An arginine projects from an exposed strand of the allantoicase domain-containing protein, the target here, offering a binder both a positive charge and a long stem to lean on. The binder was a 64-residue miniprotein. All structures and binding effects described here were inferred by computation, not observed in experiments.

Target sequence: MYGEVVPDPAWLRALGTFDVVALENGGRVEDASDRFYSPAVNTIRPGRPQKMDDGWETRRRRDRGHDWIRYRLAGRSRLVALEIDTAYLKGNSAGWASVSVRDGDDADWREILPLTRLQPDTNHRFILPDPATATHARVDIHPDGGITRLHLHGTLTTQ

Starting binder sequence: RVRIFLEPRDGDIRPTFVDGYIAIEFYDRPEKEKSIFYVPEDAPEETIELVLRIVEAEIREERR

Predicted complex (target, then binder):
């Protein structure tokens, strides 16, 4: 609590939902498949995207793999909605994406957004069919390309 | 009930069904950024109502 820029949890709970993966709220990138053109942390940086290199763009793949980012959330959270934004990415936006979460270091990944076709230059907003409790999240894009922002809307859990 | 028709920019915006979601495509903000709201087709009524209010407010504010 001392010297932290992270907002007081009680204040966040009074606001209802907030973006629990956002850098300004205490979210972090743990790892990513590709950091060649731009950092994966751009997907959770403050503010709306302003231009293409304000997001995450990966190299075109020559193999059968795909690109991904793994995140640690601001805290254990109950997620109710998410956004995947491809603003400013036209021919190089990701074709498809899925989102998975994990509730603790020992838990298996659980898919909360199945593989979904994305459009370029578009903000995709999803209401989750069931709220999901998580400490970590992972976005998978197929096969490559990029996304500009990821937002995970939820509340901190009291457990 | 989910509202099928929204105030249009040019003609009506129709929801579509994508793998268990209702997809509502619209433009928000003066920057004309395209958005798609995906709502589970079996979501609770209050969730559907919330999404509809958000979309209607964003469309209405877009060009006051």
């Amino acid at each position: 609590m001392y010297g932290e820029v992270v907002p007081d949890p009680a204040w966040l709970r009074a606001l209802g939902t907030f973006d629990v993966v956002a850098l300004e709220n205490g979210g972090r990138v743990e790892d990513a498949s590709d950091r060649f053109y731009s950092p994966a942390v751009n997907t959770i940086r403050p503010g709306r995207p302003q231009k293409m290199d304000d997001g995450w763009e990966t190299r075109r793949r020559r193999d059968r793999g795909h690109d991904w980012i793994r995140y640690r959330l601001a805290g254990r959270s109950r997620l109710v909605a998410l956004e995947i934004d491809t603003a400013y990415l036209k021919g190089n936006s990701a074709g498809w994406a899925s989102v998975s979460v994990r509730d603790g270091d020992d838990a298996d990944w659980r898919e909360i957004l199945p593989l979904t076709r994305l459009q370029p230059d578009t903000n995709h907003r999803f209401i989750l069919p069931d709220p999901a409790t998580a400490t970590h999240a992972r976005v998978d894009i197929h096969p490559d390309g990029g996304i500009t922002r990821l937002h995970l809307h939820g509340t901190l859990t009291t457990q | 009930r989910v509202r099928i028709f929204l105030e249009p920019r040019d003609g009506d915006i129709r929801p579509t069904f994508v793998d268990g979601y209702i997809a509502i495509e619209f433009y928000d903000r003066p920057e004309k950024e395209k958005s798609i709201f995906y709502v589970p087709e079996d979501a609770p009524e209050e969730t559907i109502e919330l999404v509809l209010r958000i979309v209607e407010a964003e469309i209405r504010e877009e060009r006051r």

That arginine is the target's Arg125. At the start, the binder's third strand lay alongside it, with Lys34, Ile36 and Tyr38 making backbone hydrogen bonds to the target strand running from Asn123 to Ile127. The binder's Asp28 and Glu58 formed salt bridges with Arg125. At each step, a script made swaps in the incumbent, the best binder so far, and the result was compared with that incumbent.

The first step put leucine in place of Phe26, which grazed the target's Arg125 from the second strand, and tryptophan in place of Glu58, that arginine's salt-bridge partner on the helix. Predicted affinity decreased, and no reliable binding arrangement emerged. Losing the charge pair is a plausible cause, although the two swaps could not be separated.

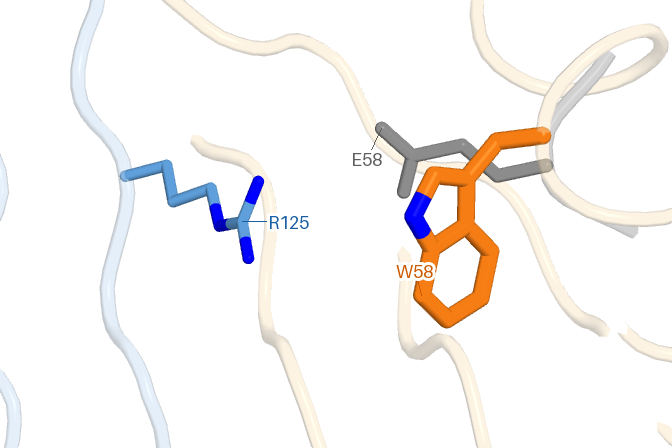
Tryptophan in place of Glu58 beside Arg125, with the old side chain gray, the new one orange and target residues blue. These views use one predicted model apiece and draw its polar contacts as dashes; the text counts only contacts that most of the models share.

Next came glutamine in place of Glu33 and glycine in place of Glu61. The former had paired with the target's Arg48 while sitting near the negatively charged Asp85; the latter, in a loop, had no lasting contact. Predicted affinity increased, and this became the incumbent. Gln33 hydrogen-bonded to Arg48, while Gly61 stayed clear. A neutral amide probably kept a link to the arginine without repelling Asp85, though neither swap was tested alone.

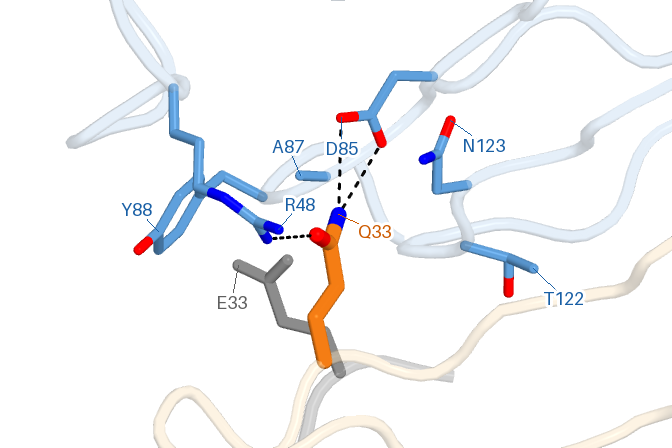
Glutamine in place of Glu33, near the target's Arg48, Asp85 and Asn123.

Aspartate was then tried in place of Ile36, a third-strand residue that rested against the target's Gln119 and Thr122 and shared backbone bonds with Asn123 and Arg125. The predicted loss was large, and the binder had no dependable placement. Aspartate offers little nonpolar surface, is costly to bury and suits strands poorly, so it may have undermined both packing and pairing.

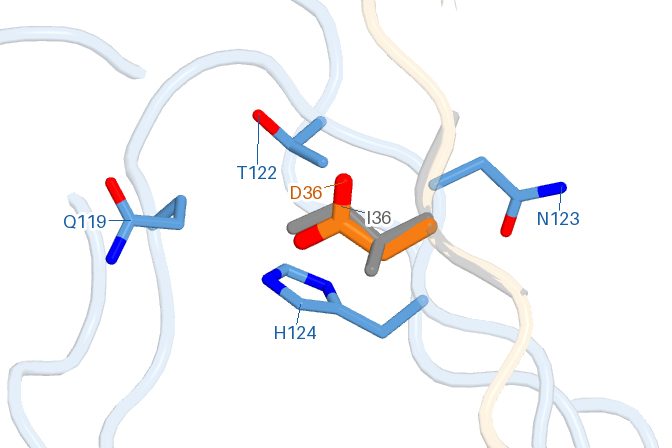
Aspartate in place of Ile36, with the target's Gln119, Thr122, Asn123 and His124.

With tyrosine in place of Phe26, the change fell on the ring that only brushed the target's Arg125. This design was expected to be a stronger binder and took over as incumbent. Tyr26 hydrogen-bonded to Arg125, suggesting that the added hydroxyl turned a marginal contact into a useful one. The predicted gain came despite the binder's Lys34 and Ser35 losing hydrogen bonds to the target.

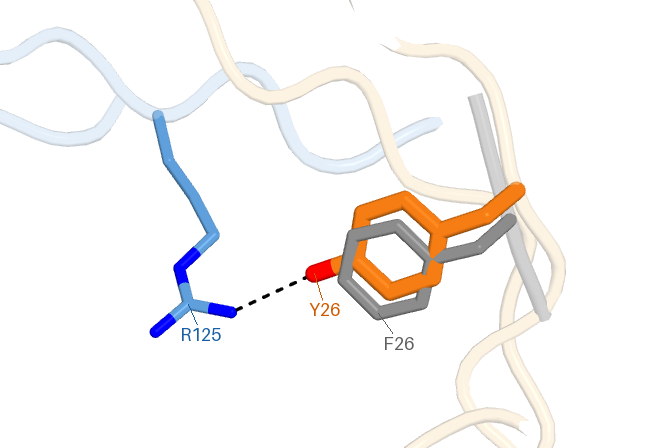
Tyrosine in place of Phe26, next to the target's Arg125.

The following step placed phenylalanine in place of Thr47, a helix residue with no persistent target contact. Predicted affinity was much lower. Phe47 did not reach the target either, yet the binder's Glu31 and Gln33 lost contacts around the target's Arg48, Asp85 and Asn123. The bulky ring may have disturbed the binder's own packing, but the contacts do not establish that.

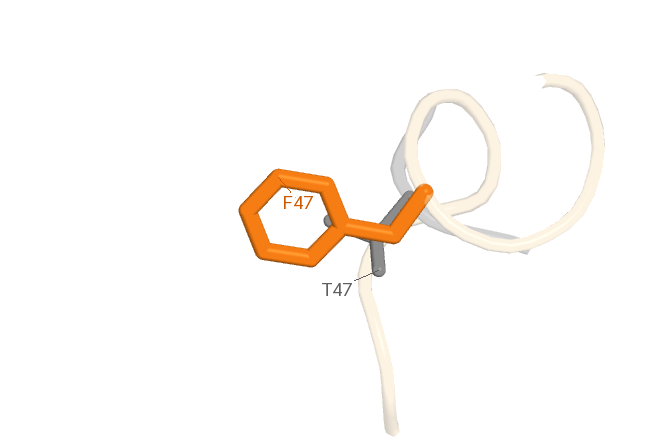
Phenylalanine in place of Thr47, with no target residue near enough to draw.

Aspartate in place of Glu58 shortened the helix side chain that paired with the target's Arg125. Predicted affinity was essentially unchanged, and the incumbent stayed. Asp58 kept the salt bridge, and the binder's Asp28 also engaged the arginine. Either acidic side chain apparently had enough reach.

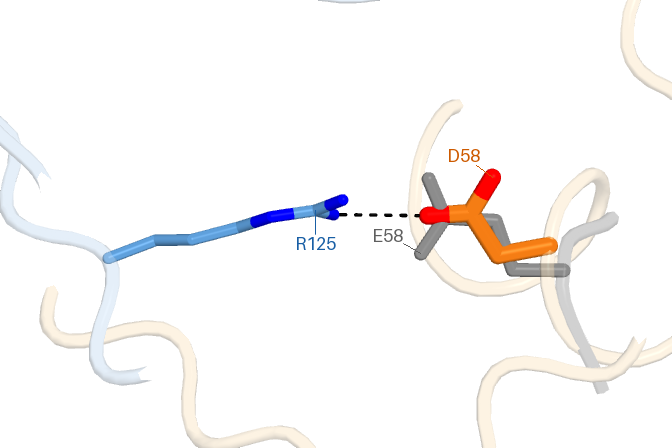
Aspartate in place of Glu58, beside the target's Arg125.

Two swaps followed: alanine in place of Tyr26, which hydrogen-bonded to the target's Arg125, and proline in place of Glu31, a loop residue that lay against the target's Arg48 and formed a salt bridge with it. The result was a predicted loss. Neither new residue held a target contact, and the binder's Gln33 also let go of Arg48. Giving up polar links to both arginines probably outweighed the contacts gained elsewhere.

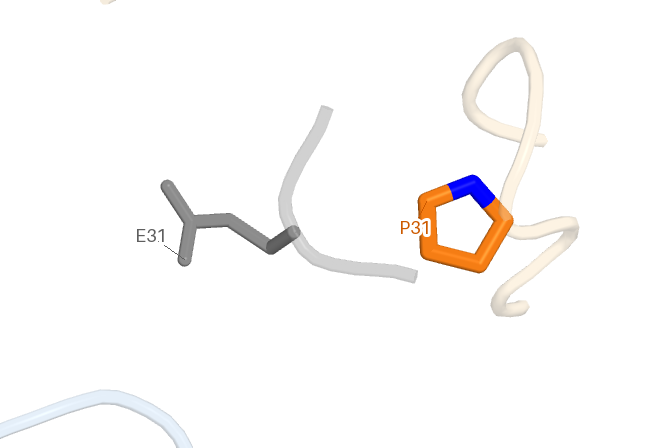
Proline in place of Glu31, with the old binder overlaid on the new pose and no target residue close enough to show.

Glutamate in place of Phe37 was combined with leucine in place of Pro40. On the third strand, the phenylalanine had covered the target's Arg125 and Ile127, and the proline had met Ile127 and Pro129. This was expected to be a weaker binder. It sat differently on the target, with neither new residue in sustained contact. Nonpolar packing here may help fix the binder's position, and an acid near Arg125 did not guarantee a salt bridge.

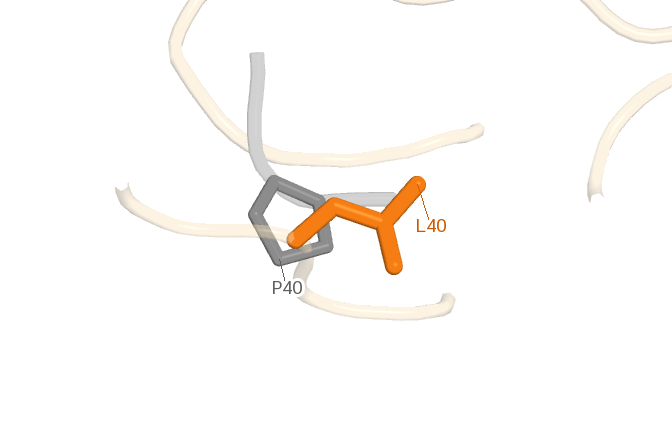
Leucine in place of Pro40, with the old binder superimposed on the new pose and no target residue within drawing range.

Another step introduced lysine in place of Phe37 and tryptophan in place of Tyr38. Phe37 had lain on the target's Arg125 and Ile127; Tyr38 had lain on His124 and Phe126 while bonding through its backbone to the target strand. Predicted affinity decreased sharply, and no trustworthy complex was obtained. Lysine could repel Arg125 and tryptophan could crowd its neighbours, so either might have been responsible.

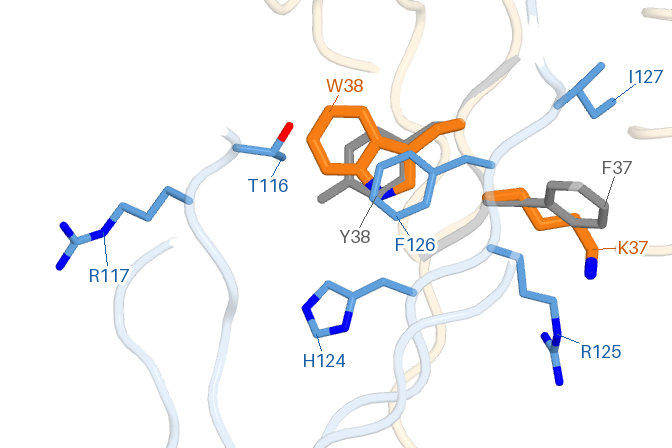
Lysine in place of Phe37 and tryptophan in place of Tyr38, along the target's His124 to Ile127.

Proline in place of Tyr21, a second-strand residue touching the target's Phe126, arrived with isoleucine in place of Phe37, the ring spanning Arg125 and Ile127. Together they brought a large predicted loss. Pro21 made no stable contact, and Ile37 retained only Arg125. Both swaps reduced nonpolar coverage, and proline, lacking a backbone amide hydrogen, may also have distorted its strand.

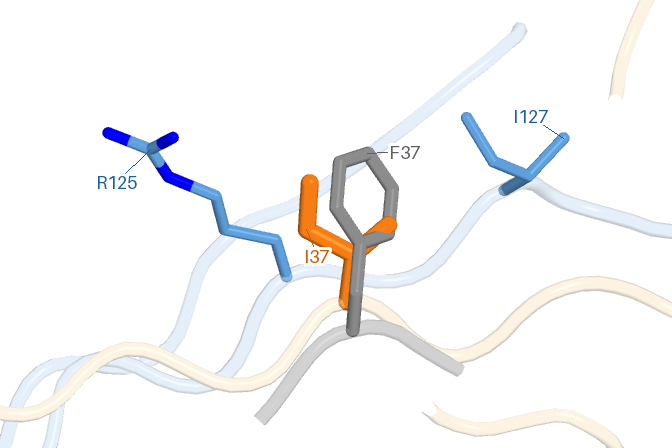
Isoleucine in place of Phe37, with the target's Arg125 and Ile127.

Valine in place of Phe37 then altered that same contact with the target's Arg125 and Ile127 on its own. Predicted affinity was lower. Val37 reached Arg125 but not Ile127, and although the binder's Val39 picked up Ile127, this did not compensate. Since valine suits strands well, the likelier problem was that it was too small to span both residues.

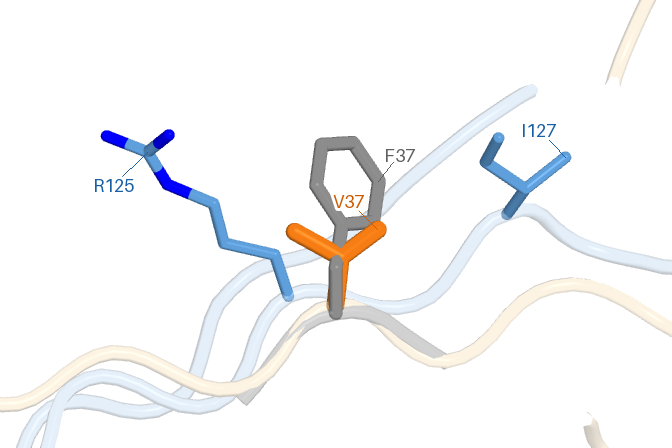
Valine in place of Phe37, facing the target's Arg125 and Ile127.

The next swap was asparagine in place of Asp19, a loop residue without a regular partner on the target. It gave a predicted gain and a new incumbent. Asn19 lightly touched the target's Leu115 and Thr116, and the binder's Tyr21 now also rested on Leu113. Removing the charge may have let the loop settle nearer this largely nonpolar patch.

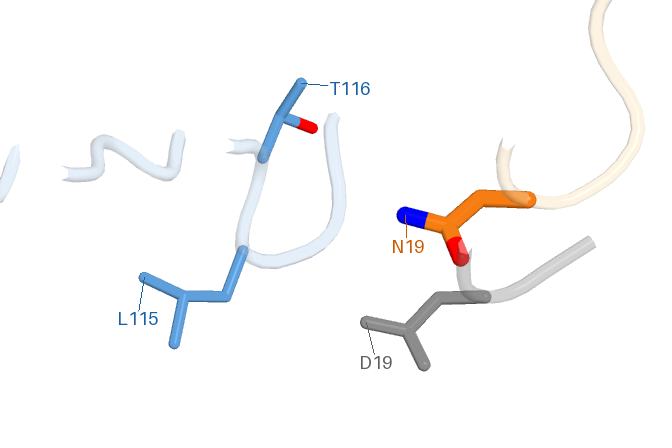
Asparagine in place of Asp19, near the target's Leu115 and Thr116.

Phenylalanine in place of Tyr21 was paired with threonine in place of Ser35. The tyrosine had contacted the target's Leu113 and Phe126, while the third-strand serine had skimmed Thr122 and Asn123. Predicted affinity increased, and both swaps were carried forward. Phe21 added Pro129 to its partners, and Thr35 settled against Asn123. A ring without a hydroxyl may fit this hydrophobic patch better, and threonine favors strands, but their separate contributions remained unknown.

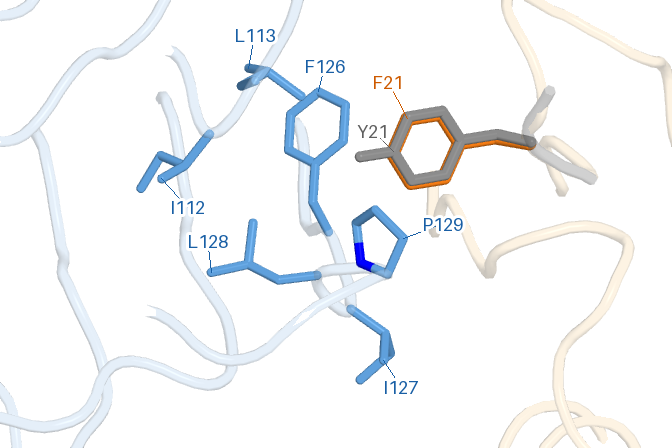
Phenylalanine in place of Tyr21, among the target's Leu113, Phe126 and Pro129.

Valine was then put in place of Phe37, still lying over the target's Arg125 and Ile127, and in place of the binder's Ile48, a helix residue out of contact with the target. Predicted affinity decreased. Val48 made no contact, and Val37 again missed Ile127. The earlier single swap suggested that position 37 was enough to explain this.

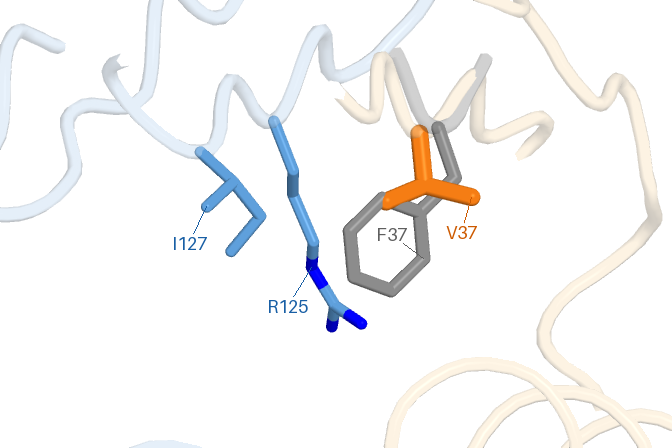
Valine in place of Phe37, shown with the target's Arg125 and Ile127.

Asparagine in place of Asp28 removed a second-strand charge that, in this incumbent, only just met the target's Arg125. Predicted affinity held roughly level, so the swap was not kept. Asn28 made the same glancing contact, suggesting that this charge contributed little here.

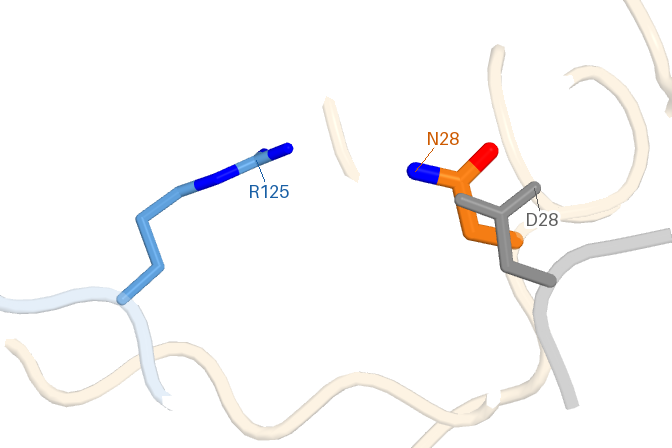
Asparagine in place of Asp28, near the target's Arg125.

Valine in place of Phe37, the partner of the target's Arg125 and Ile127, next came with glutamine in place of Arg64, the binder's terminal residue, which had no consistent contact. The design was expected to be a weaker binder. Gln64 brushed the target's Ala10 and Arg13, which apparently could not offset Val37 once more falling short of Ile127.

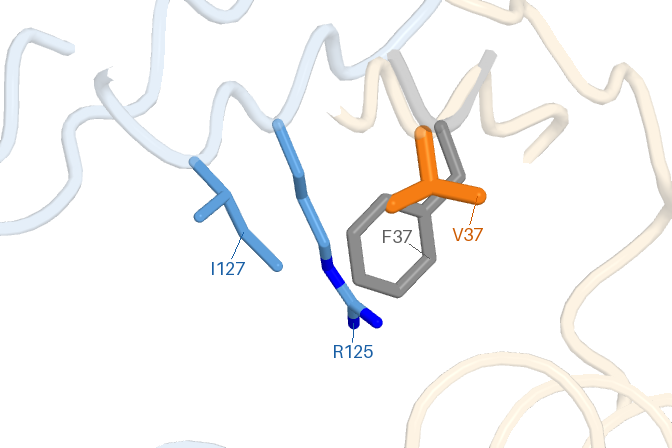
Valine in place of Phe37, alongside the target's Arg125 and Ile127.

Methionine in place of Glu31 accompanied tyrosine in place of Phe37. Glu31 had held the target's Arg48 through packing, a salt bridge and a backbone hydrogen bond; Phe37 had bridged Arg125 and Ile127. Predicted affinity was far lower. Met31 kept only the packing. Tyr37 lay on Arg125 and hydrogen-bonded to it but lost Ile127, while the binder's Tyr26 and Glu58 lost their bonds to Arg125. The new hydroxyl may have displaced those partners, though the lost links to Arg48 could matter as much.

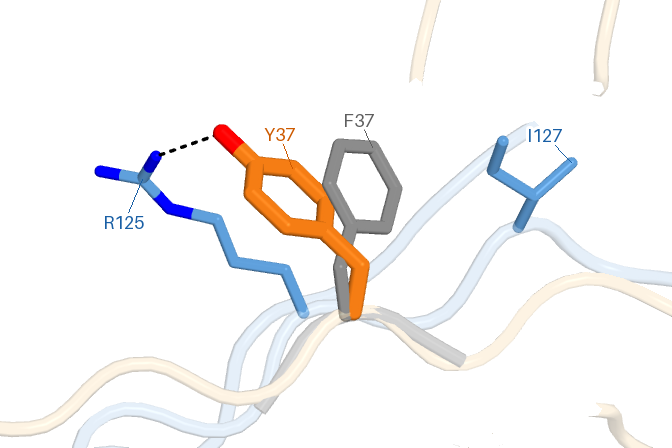
Tyrosine in place of Phe37, with the target's Arg125 and Ile127.

Valine in place of Tyr38, whose ring covered the target's His124 and Phe126, was tried with histidine in place of Glu58, the acid paired with Arg125. A large predicted loss followed. The binder shifted: Val38 kept the backbone pairing and Phe126 but lost His124, His58 offered Arg125 only a hydrogen bond, and the binder's Phe21 left its hydrophobic patch. Backbone pairing alone seemed insufficient to hold the original arrangement.

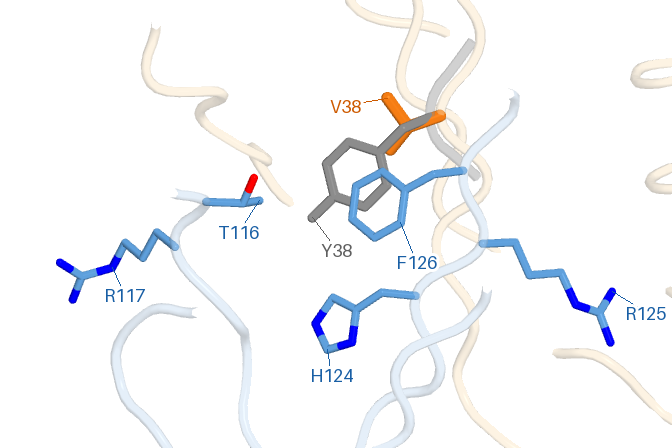
Valine in place of Tyr38, near the target's His124, Arg125 and Phe126.

Glutamate in place of Asp28, which grazed the target's Arg125, came with methionine in place of Ile36, which sat against Gln119 and Thr122. Predicted affinity decreased. Glu28 formed a salt bridge with Arg125, while Met36 kept the backbone bonds and Thr122 but traded Gln119 for His124. Flexible methionine may fit less well than branched isoleucine; whatever the cause, the added salt bridge did not secure a predicted gain.

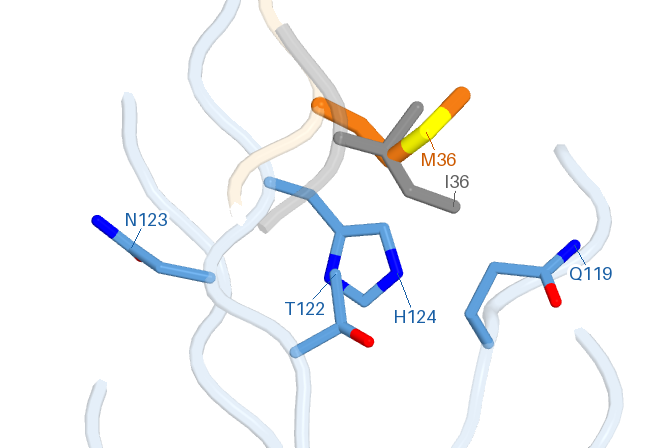
Methionine in place of Ile36, with the target's Gln119, Thr122, Asn123 and His124.

The best design overall was the incumbent carrying Asn19, Phe21, Tyr26, Gln33, Thr35 and Gly61. Its predicted affinity was far higher than the starting binder's, and its interface was modelled with confidence.

Final binder sequence: RVRIFLEPRDGDIRPTFVNGFIAIEYYDRPEKQKTIFYVPEDAPEETIELVLRIVEAEIRGERR

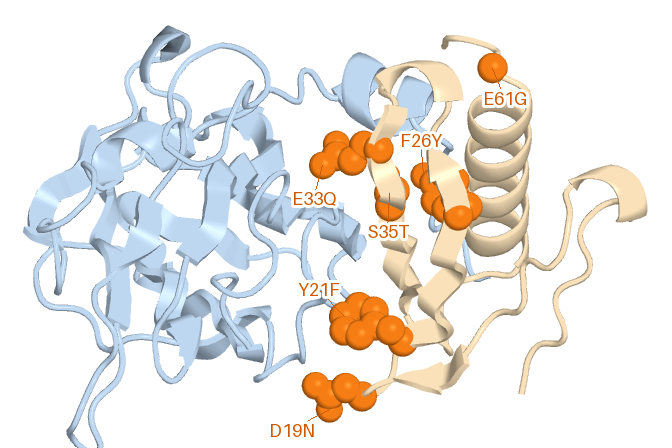
The whole final complex, with the target pale blue, the binder pale orange and side chains that differ from the start as orange spheres.

For this target, the predictions favor a binder strand paired through positions 34, 36 and 38 with the target's Asn123 to Ile127, supported by well-fitted side chains. These are a branched hydrophobic residue at 36, phenylalanine at 37 to span Arg125 and Ile127, and, on evidence from paired swaps, tyrosine at 38 and proline at 40. Around the target's Arg125, they favor tyrosine at binder position 26 and either acid at 58; near its Arg48, an acid at 31 and probably a neutral amide at 33. On the target's hydrophobic patch, they favor an aromatic ring at 21, with a neutral asparagine at 19, which in the final model hydrogen-bonded to the backbone of Leu115. They disfavor charge at 36, smaller or more polar residues at 37, bulk at 47, and new polar bonds to Arg125 gained at the expense of existing packing.